Student: The target is ribonuclease P protein component 2 from the Asgard group: MKAEKHRYIAFEIISKINEITEEKLLNTIWHQLYTLYGEHGTSKMGLWLMNFDPKNKKGILRCNLKELDKLRTALATITSFDRKKQPEVIFYIIGISGTIKTIKEKYFLEK

The starting antibody Fv, numbered sequentially along each chain, is: VH: QVQLQESGPGLVKPSETLSLTCTVSGGSIDDGSWTWIRQPPGKGLEWIGYIFFLELENYNPSLKSRVTISVDTSKSQFSLKLSSVTAADTAVYYCATSDENEDDGPPYFAVWGHGTTVTVSS VL: DIQMTQSPSSVSASVGDRVTITCRASQGIYNRLAWYQQKPGKAPKLLIYAAKHLESGVPSRFSGSGSGTDFTLTISSLQPEDFATYYCQQLKYPPPTFGQGTKVEIK

Folding the sequences together gives this model.
């Protein structure tokens, strides 16, 4: 059985929201993926939240390489949690890498 | 092929710190995530947490205040420290990895250690 | 946390029987589900990932199905080495949580 290649996406959420929980984050991302790509497209993502800091709003997502562009599009189109009309969040992609070593270096570029 | 082996004391006194080590062989500890999972006697499995080799930790919220996972790359080992233990922490402790193939395998736990029994008793 | 509920808790079966184990998630998890087999005194062994894909070396009598909230592990013809406890695990959200297990016993 062929192993899936993965990509790691380091991201920051730019928002005035005080704290974002992992559950709210992931529900929003999974919902956006489903909205854009349906159940079939969403099921192929291989999505996993490797790490997330709710206070600093930084994290690392993992997905299947073939689905990377879909994930990037989903993140770019999320403007709010809870389906609010007015924009309140922006997902800023800090870096993308195929290895955890490289993504950790990019993840810590700003202290 | 990656192989994992747990080691550490089998008996720990209440209120003390449980300390376990997992030795990684047949692969590089620098790659992937390194996981601890436990199983109380006669019960199901509980995920404790994992660490990316470079200090990125993710812990079960139920244990987060008491657990630390760390890596010693020079010994090819990762460790578990669980503080303030009680009888409820008596379990078989397994190490496992969620990254286990030539590329970046799926996040499922395909490689497990043999398990080590830890009893918390006076 | 996503709760995983398995059914039945145990099943008594004979060699050659078809065995079906179900797993229900407390919320939709798409295909982010794994099945494990555990024999007494041994570590769990991964059988199925992404709900339906067999891990390397797993016999074809094992199959998985389902998506969303309801998942099934099927053993088409039970063999003596299949008497074990089976666990499902969700991998949509941390913490990855396990079902309580289903024990398959010889009748």
């Amino acid at each position: 059985m062929k192993a899936e290649k993965h990509r790691y996406i380091a991201f920051e959420i730019i928002s005035k929201i005080n704290e974002i929980t992992e559950e709210k984050l992931l529900n929003t991302i999974w919902h956006q993926l489903y909205t854009l790509y349906g159940e079939h497209g969403t099921s192929k993502m291989g999505l996993w939240l490797m790490n997330f800091d709710p206070k600093n709003k930084k994290g690392i997502l993992r997905c299947n390489l073939k689905e990377l562009d879909k994930l990037r599009t989903a993140l770019a189109t999320i403007t709010s949690f809870d389906r609010k009309k007015q924009p309140e969040v922006i997902f800023y992609i800090i870096g993308i890498s195929g290895t955890i070593k490289t993504i950790k270096e990019k993840y810590f570029l700003e202290k | 092929q990656v192989q994992l082996q747990e080691s550490g004391p089998g008996l720990v006194k209440p209120s003390e710190t449980l300390s376990l080590t997992c030795t990684v062989s047949g692969g590089s500890i620098d790659d992937g995530s390194w996981t601890w999972i436990r199983q109380p006697p006669g019960k199901g499995l509980e995920w404790i947490g994992y660490i990316f080799f470079l200090e990125l930790e993710n812990y079960n919220p139920s244990l987060k205040s008491r657990v630390t996972i760390s890596v010693d790359t020079s010994k090819s080992q990762f460790s578990l420290k669980l503080s303030s233990v009680t009888a409820a922490d008596t379990a078989v402790y397994y190490c496992a990895t969620s990254d286990e193939n030539e590329d970046d395998g799926p996040p499922y736990f395909a490689v497990w250690g043999h398990g080590t029994t830890v009893t918390v008793s006076s | 946390d996503i709760q995983m509920t398995q059914s039945p808790s145990s099943v008594s079966a004979s060699v050659g029987d078809r065995v079906t184990i179900t797993c229900r998630a407390s919320q939709g998890i798409y295909n982010r589900l794994a099945w494990y087999q555990q024999k007494p005194g041994k570590a769990p062994k991964l059988l199925i990932y992404a709900a339906k894909h067999l891990e390397s070396g797993v016999p074809s009598r094992f199959s998985g199905s389902g998506s969303g909230t309801d998942f099934t592990l099927t053993i088409s013809s039970l063999q003596p080495e299949d008497f074990a406890t089976y666990y499902c695990q969700q991998l949509k959200y941390p913490p990855p949580t396990f079902g309580q297990g289903t024990k398959v016993e010889i009748k």

Tutor: Every structure and outcome here comes from a prediction, and no binding has been measured.

Student: With H: and L: marking heavy and light chains, and target residues unprefixed, what does K to F at position L:92 do?

Tutor: It ranks better and becomes the parent. In CDR-L3, the lysine lies against W30 alone, while phenylalanine reaches L26, N27 and W30. An aromatic ring probably suits this largely hydrophobic helix face better than a charged chain. The pose also shifts, bringing salt bridges from H:E100 to R62 and from H:D104 to K44, so the benefit may not be entirely local.

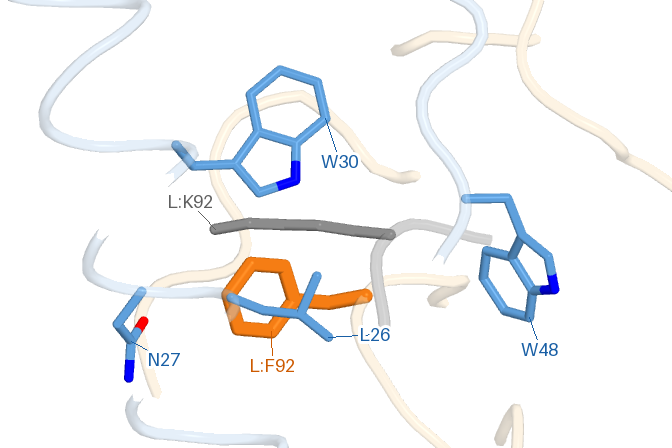
K to F at L:92 beside L26, N27, W30 and W48, with the old side chain gray, the new one orange and target residues blue. Dashes in these pictures mark polar contacts in a single prediction; some don't hold up in repeat predictions, and the text doesn't count them.

Student: How about D to P at position H:103?

Tutor: The ranking is about level, so the parent stays. This CDR-H3 aspartate touches K5 and forms a salt bridge with it. Proline gives that up but keeps the backbone hydrogen bond to N64, which suggests the charge pair with K5 is dispensable.

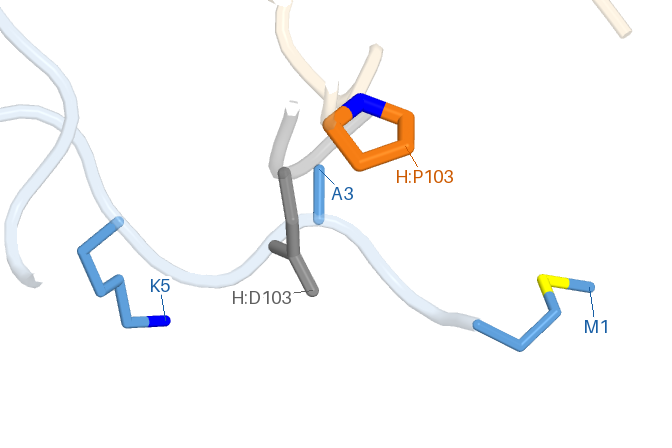
D to P at H:103, with the target's M1, A3 and K5.

Student: And Y to L at position L:93?

Tutor: That substitution is predicted to boost binding, and it carries forward. The tyrosine rests against E23 and hydrogen bonds to it; leucine keeps the contact without the bond. Elsewhere, L:H53 gains contact with K44 and L:L91 loses contact with W48. The hydroxyl seems unnecessary, though the contacts leave the gain itself unexplained.

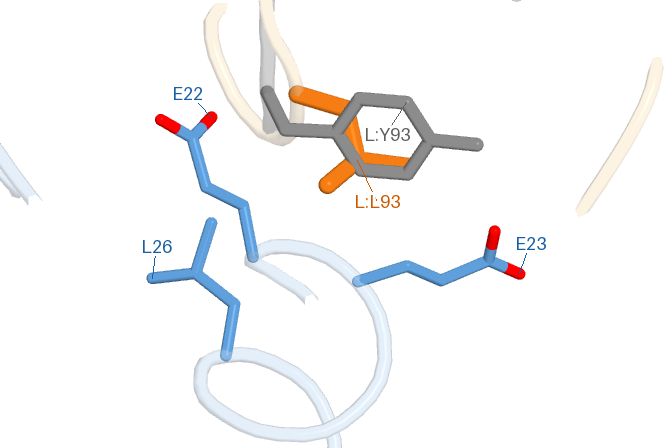
Y to L at L:93, shown with E22, E23 and L26.

Student: What happens with G to L at position H:32?

Tutor: Predicted affinity is essentially unchanged, and the glycine stays. Either residue only grazes I100 from CDR-H1. A few contacts appear elsewhere, but the added hydrophobic side chain finds little to lie against.

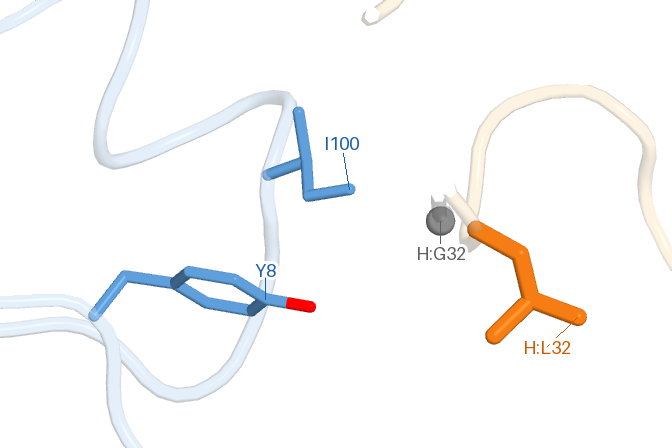
G to L at H:32, near the target's Y8 and I100.

Student: What about L to R at position H:54?

Tutor: It ties with the parent and is dropped. This CDR-H2 leucine just brushes K104, and arginine makes no lasting contact with the target. The position probably lies too far out for its chemistry to matter much.

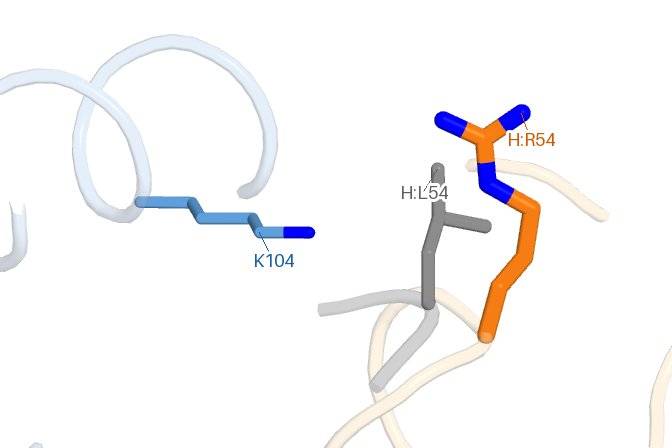
L to R at H:54, shown with K104.

Student: In the same loop, what comes of L to I at position H:56?

Tutor: The two are comparable by the score, so leucine remains. Both sit against N51. Moving the branch point preserves size and hydrophobicity, and this spot apparently accepts either shape.

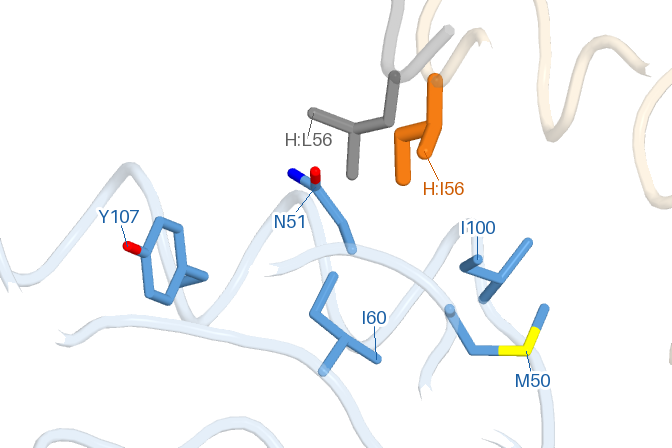
L to I at H:56, among M50, N51, I60, I100 and Y107.

Student: How does S to Q at position H:98 fare?

Tutor: It ranks about the same and is not kept. Serine makes only glancing contact with R62 from CDR-H3. Glutamine is longer and could accept a hydrogen bond from arginine, yet its contact is just as marginal.

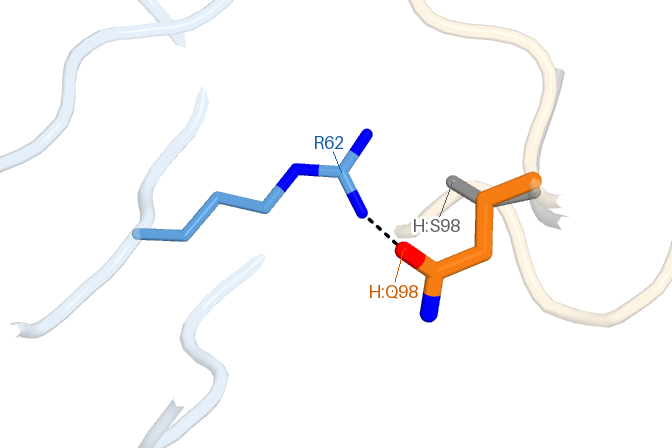
S to Q at H:98, with the target's R62.

Student: And S to T at position H:33?

Tutor: No real change in binding is predicted, and the parent stands. The CDR-H1 serine skims M50, while threonine skims R62 instead. One extra methyl group creates no substantial contact with either.

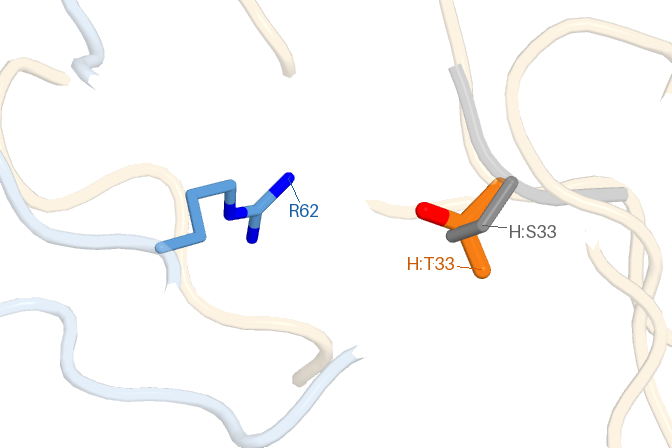
S to T at H:33 near R62, with the old binder laid onto the new pose.

Student: What about S to F at that same position, H:33?

Tutor: This candidate is superior by the score and becomes the parent. Where serine hardly reaches M50, phenylalanine settles against W48, M50 and R62 on the target's strands. Tryptophan and methionine offer broad nonpolar surfaces, and arginine also pairs well with aromatic rings. Since threonine makes no difference, the likely explanation is a gap that takes a large side chain to fill. New backbone hydrogen bonds also join H:N101 to K5 and H:G105 to R62, although the salt bridge from L:K52 to E39 is lost.

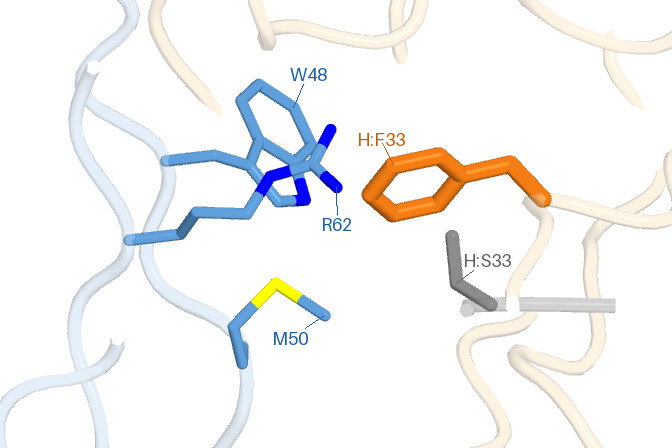
S to F at H:33, with W48, M50 and R62.

Student: What does F to L at position H:52 do?

Tutor: Predicted affinity is lower, so phenylalanine stays. Both residues contact M50 and I100 from CDR-H2, but the smaller leucine may cover them less fully. The surroundings change too: the backbone hydrogen bonds from H:D103 to N64 and H:G105 to R62 disappear, and H:D31 comes close to the like charge of E4. Some new contacts form, apparently without compensating.

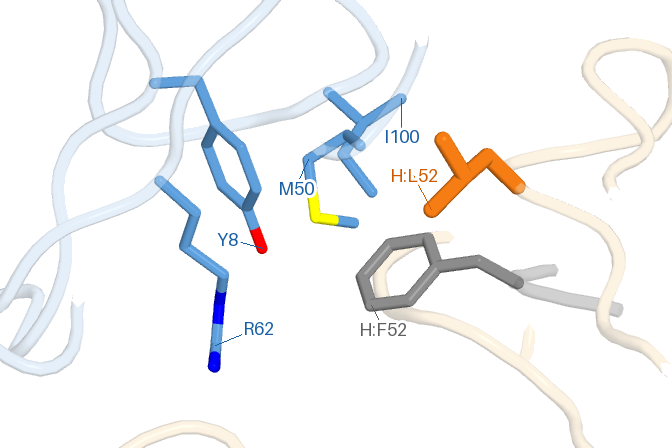
F to L at H:52, amid Y8, M50, R62 and I100.

Student: How about D to E at position H:104?

Tutor: The ranking hardly moves, and the parent is retained. In this pose the CDR-H3 aspartate only brushes G46 and N64, and glutamate brushes just N64. The longer side chain carries the same charge and finds no firm partner for it.

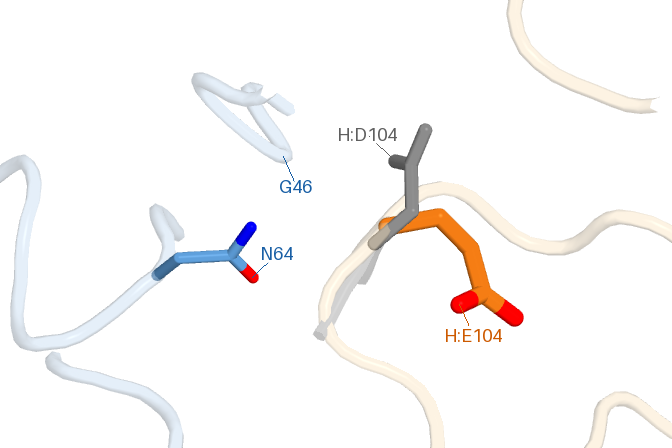
D to E at H:104, shown with G46 and N64.

Student: And L to F at position H:56?

Tutor: It is on a par with the parent by the score, so it goes no further. Leucine now contacts M50, N51, I100 and K104; phenylalanine keeps the last three and trades M50 for I60. With isoleucine also tolerated, this site seems to accept various hydrophobic shapes without rewarding bulk.

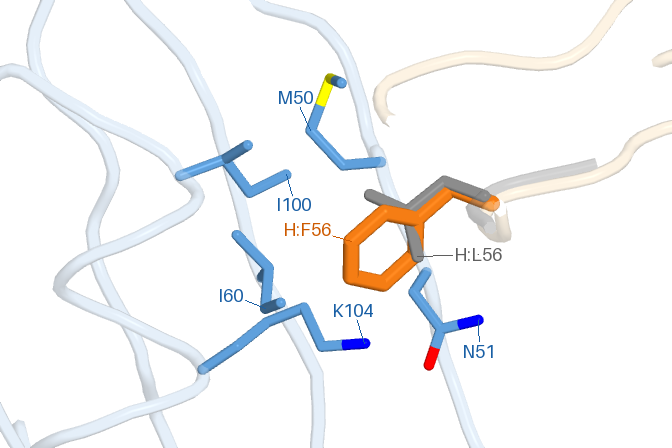
L to F at H:56, with M50, N51, I60, I100 and K104.

Student: What is the effect of Y to H at position L:30?

Tutor: It is predicted to diminish binding and is set aside. The CDR-L1 tyrosine lies across W30, H31 and Y34 and hydrogen bonds to the backbone of H31. Histidine retains only the W30 contact, and neighboring L:N31 loses its hydrogen bond to the S43 backbone. A smaller, more polar ring seems unable to span this aromatic stretch of helix.

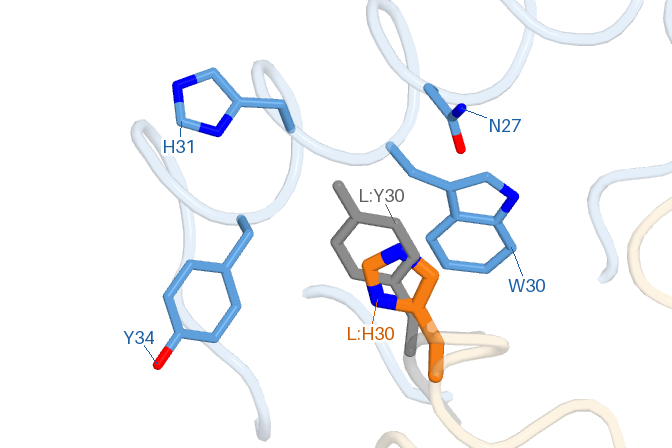
Y to H at L:30, beside the target's N27, W30, H31 and Y34.

Student: What about P to R at position H:107?

Tutor: That ranks worse, and proline remains. Both residues contact W48 from CDR-H3, but with arginine the hydrogen bonds from H:G105 to R62 and L:S67 to E39 are lost. A positive charge may be unwelcome near R62, though the contacts do not establish the cause.

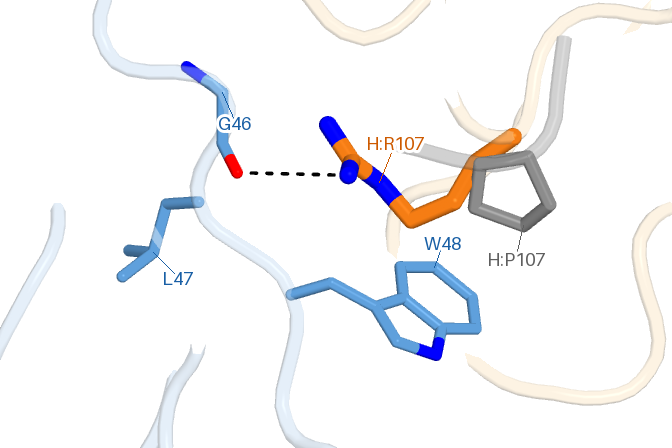
P to R at H:107, with G46, L47 and W48.

Student: Suppose P to M at position H:107 comes together with Y to F at position L:30?

Tutor: Predicted affinity is higher, and both substitutions enter the parent. Methionine keeps proline's contact with W48, offering a flexible, uncharged chain. Phenylalanine gives up tyrosine's hydrogen bond but still covers W30, H31 and Y34, and adds N27. Nearby, L:N31 gains a hydrogen bond to Y34, L:R32 regains one to the L47 backbone, and L:A50 meets S43, while some CDR-H2 contacts with N51 and K104 fall away.

Neither substitution appears alone, so the credit cannot be divided. Taken with the histidine result, this does suggest that ring coverage matters more at L:30 than hydrogen bonding.

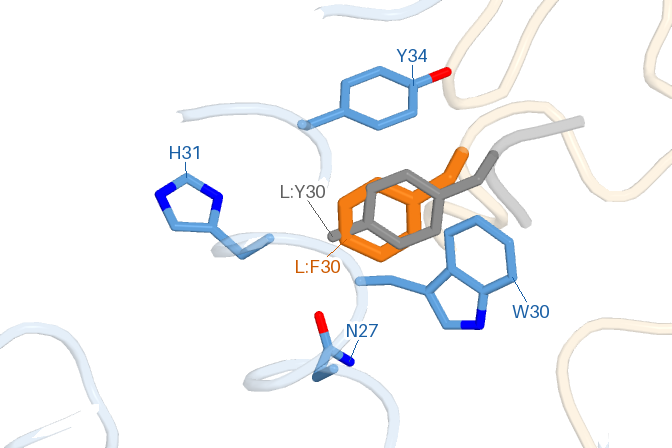
Y to F at L:30, shown with N27, W30, H31 and Y34.

Student: And F to L at position H:52 together with F to I at position L:92?

Tutor: The pair is far inferior by the score, and both phenylalanines stay. H:F52 contacts Y8, M50 and I100, whereas leucine scarcely reaches M50. L:F92 covers L26, N27 and W30, whereas isoleucine holds only W30. The pose shifts, and H:F33, H:Y50 and H:P106 lose contact with R62, W48 and G46, respectively. Shrinking an aromatic anchor on each chain plausibly loosens the whole fit. Leucine at H:52 is unfavorable alone in an earlier parent, but the isoleucine's share of this large drop is unknown.

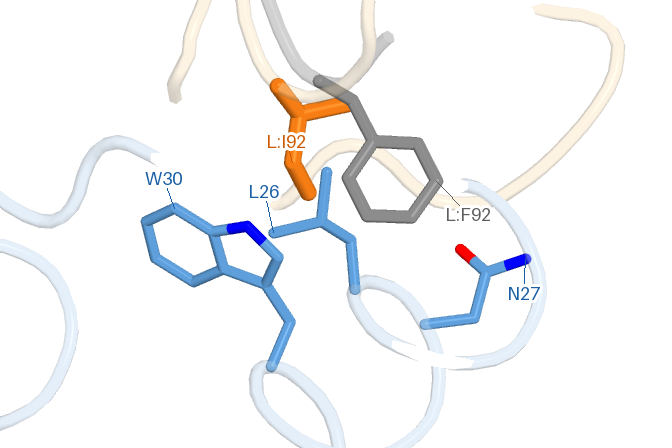
F to I at L:92, with L26, N27 and W30.

Student: What does L to A at position L:91 do?

Tutor: Predicted binding holds about steady, and the parent is unchanged. Leucine and alanine alike only graze W48 from CDR-L3. A few contacts elsewhere are lost, but trimming a side chain with so little hold on the target appears to cost little.

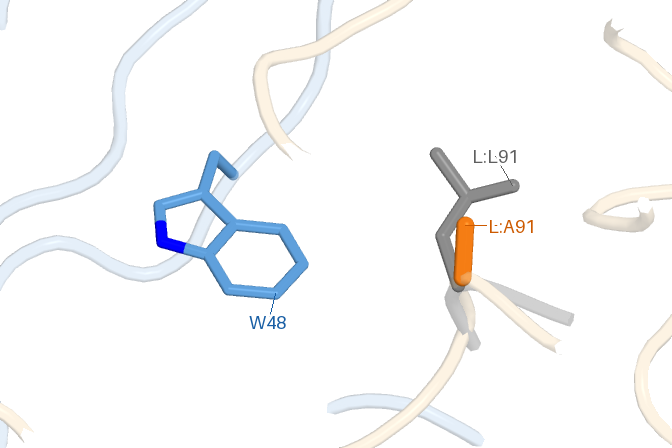
L to A at L:91, next to W48.

Student: How does N to S at position L:31 turn out?

Tutor: It ranks level with the parent, so asparagine stays. The asparagine hydrogen bonds to Y34 through its backbone. Serine bonds to both Y34 and E39 and rests against E39, while H:D103 loses its bond to N64. The changes may offset each other; a new local hydrogen bond need not improve the whole complex.

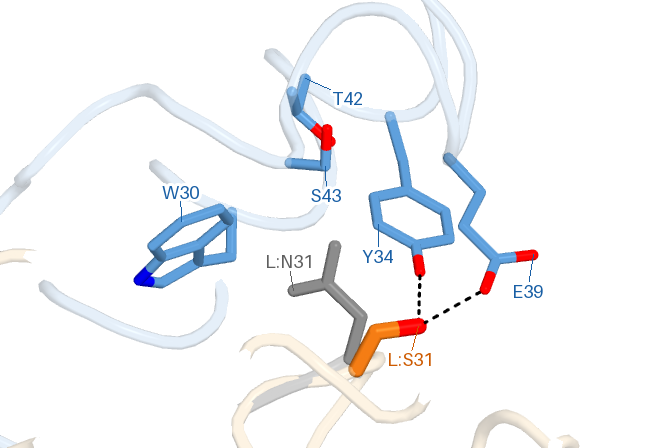
N to S at L:31, among W30, Y34, E39, T42 and S43.

Student: Which design is best overall?

Tutor: The one that carries H:F33, H:M107, L:F30, L:F92 and L:L93. It ranks far better than the start, and its interface is predicted with confidence. Its sequence is: VH: QVQLQESGPGLVKPSETLSLTCTVSGGSIDDGFWTWIRQPPGKGLEWIGYIFFLELENYNPSLKSRVTISVDTSKSQFSLKLSSVTAADTAVYYCATSDENEDDGPMYFAVWGHGTTVTVSS VL: DIQMTQSPSSVSASVGDRVTITCRASQGIFNRLAWYQQKPGKAPKLLIYAAKHLESGVPSRFSGSGSGTDFTLTISSLQPEDFATYYCQQLFLPPPTFGQGTKVEIK

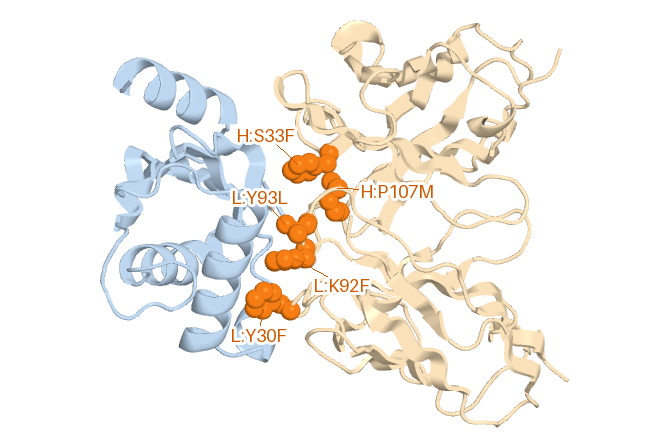
The whole final complex, with the target pale blue, the binder pale orange and side chains that differ from the start as orange spheres.

Student: So what does this target want from a binder?

Tutor: The predictions favor broad hydrophobic coverage of two patches. On the helix around W30, they favor phenylalanine at L:92 against L26 and N27, a large aromatic ring at L:30 reaching H31 and Y34, and leucine over tyrosine at L:93. Around W48 and M50, they favor phenylalanine at H:33 and at H:52, the latter extending to Y8 and I100. H:Y50, H:P106, L:P94 and an uncharged residue at H:107 complete the enclosure of W48.

Charge pairs border these patches in the final model: H:D31 and H:E100 with R62, H:D103 with K44, H:E55 with K104, and L:K52 with E39. Their individual worth is not established.

The substitutions tried at H:32, H:54, H:56, H:98, H:103, H:104, L:31 and L:91 make little predicted difference. The predictions disfavor histidine at L:30, arginine at H:107 and leucine at H:52, especially when L:92 loses its ring as well.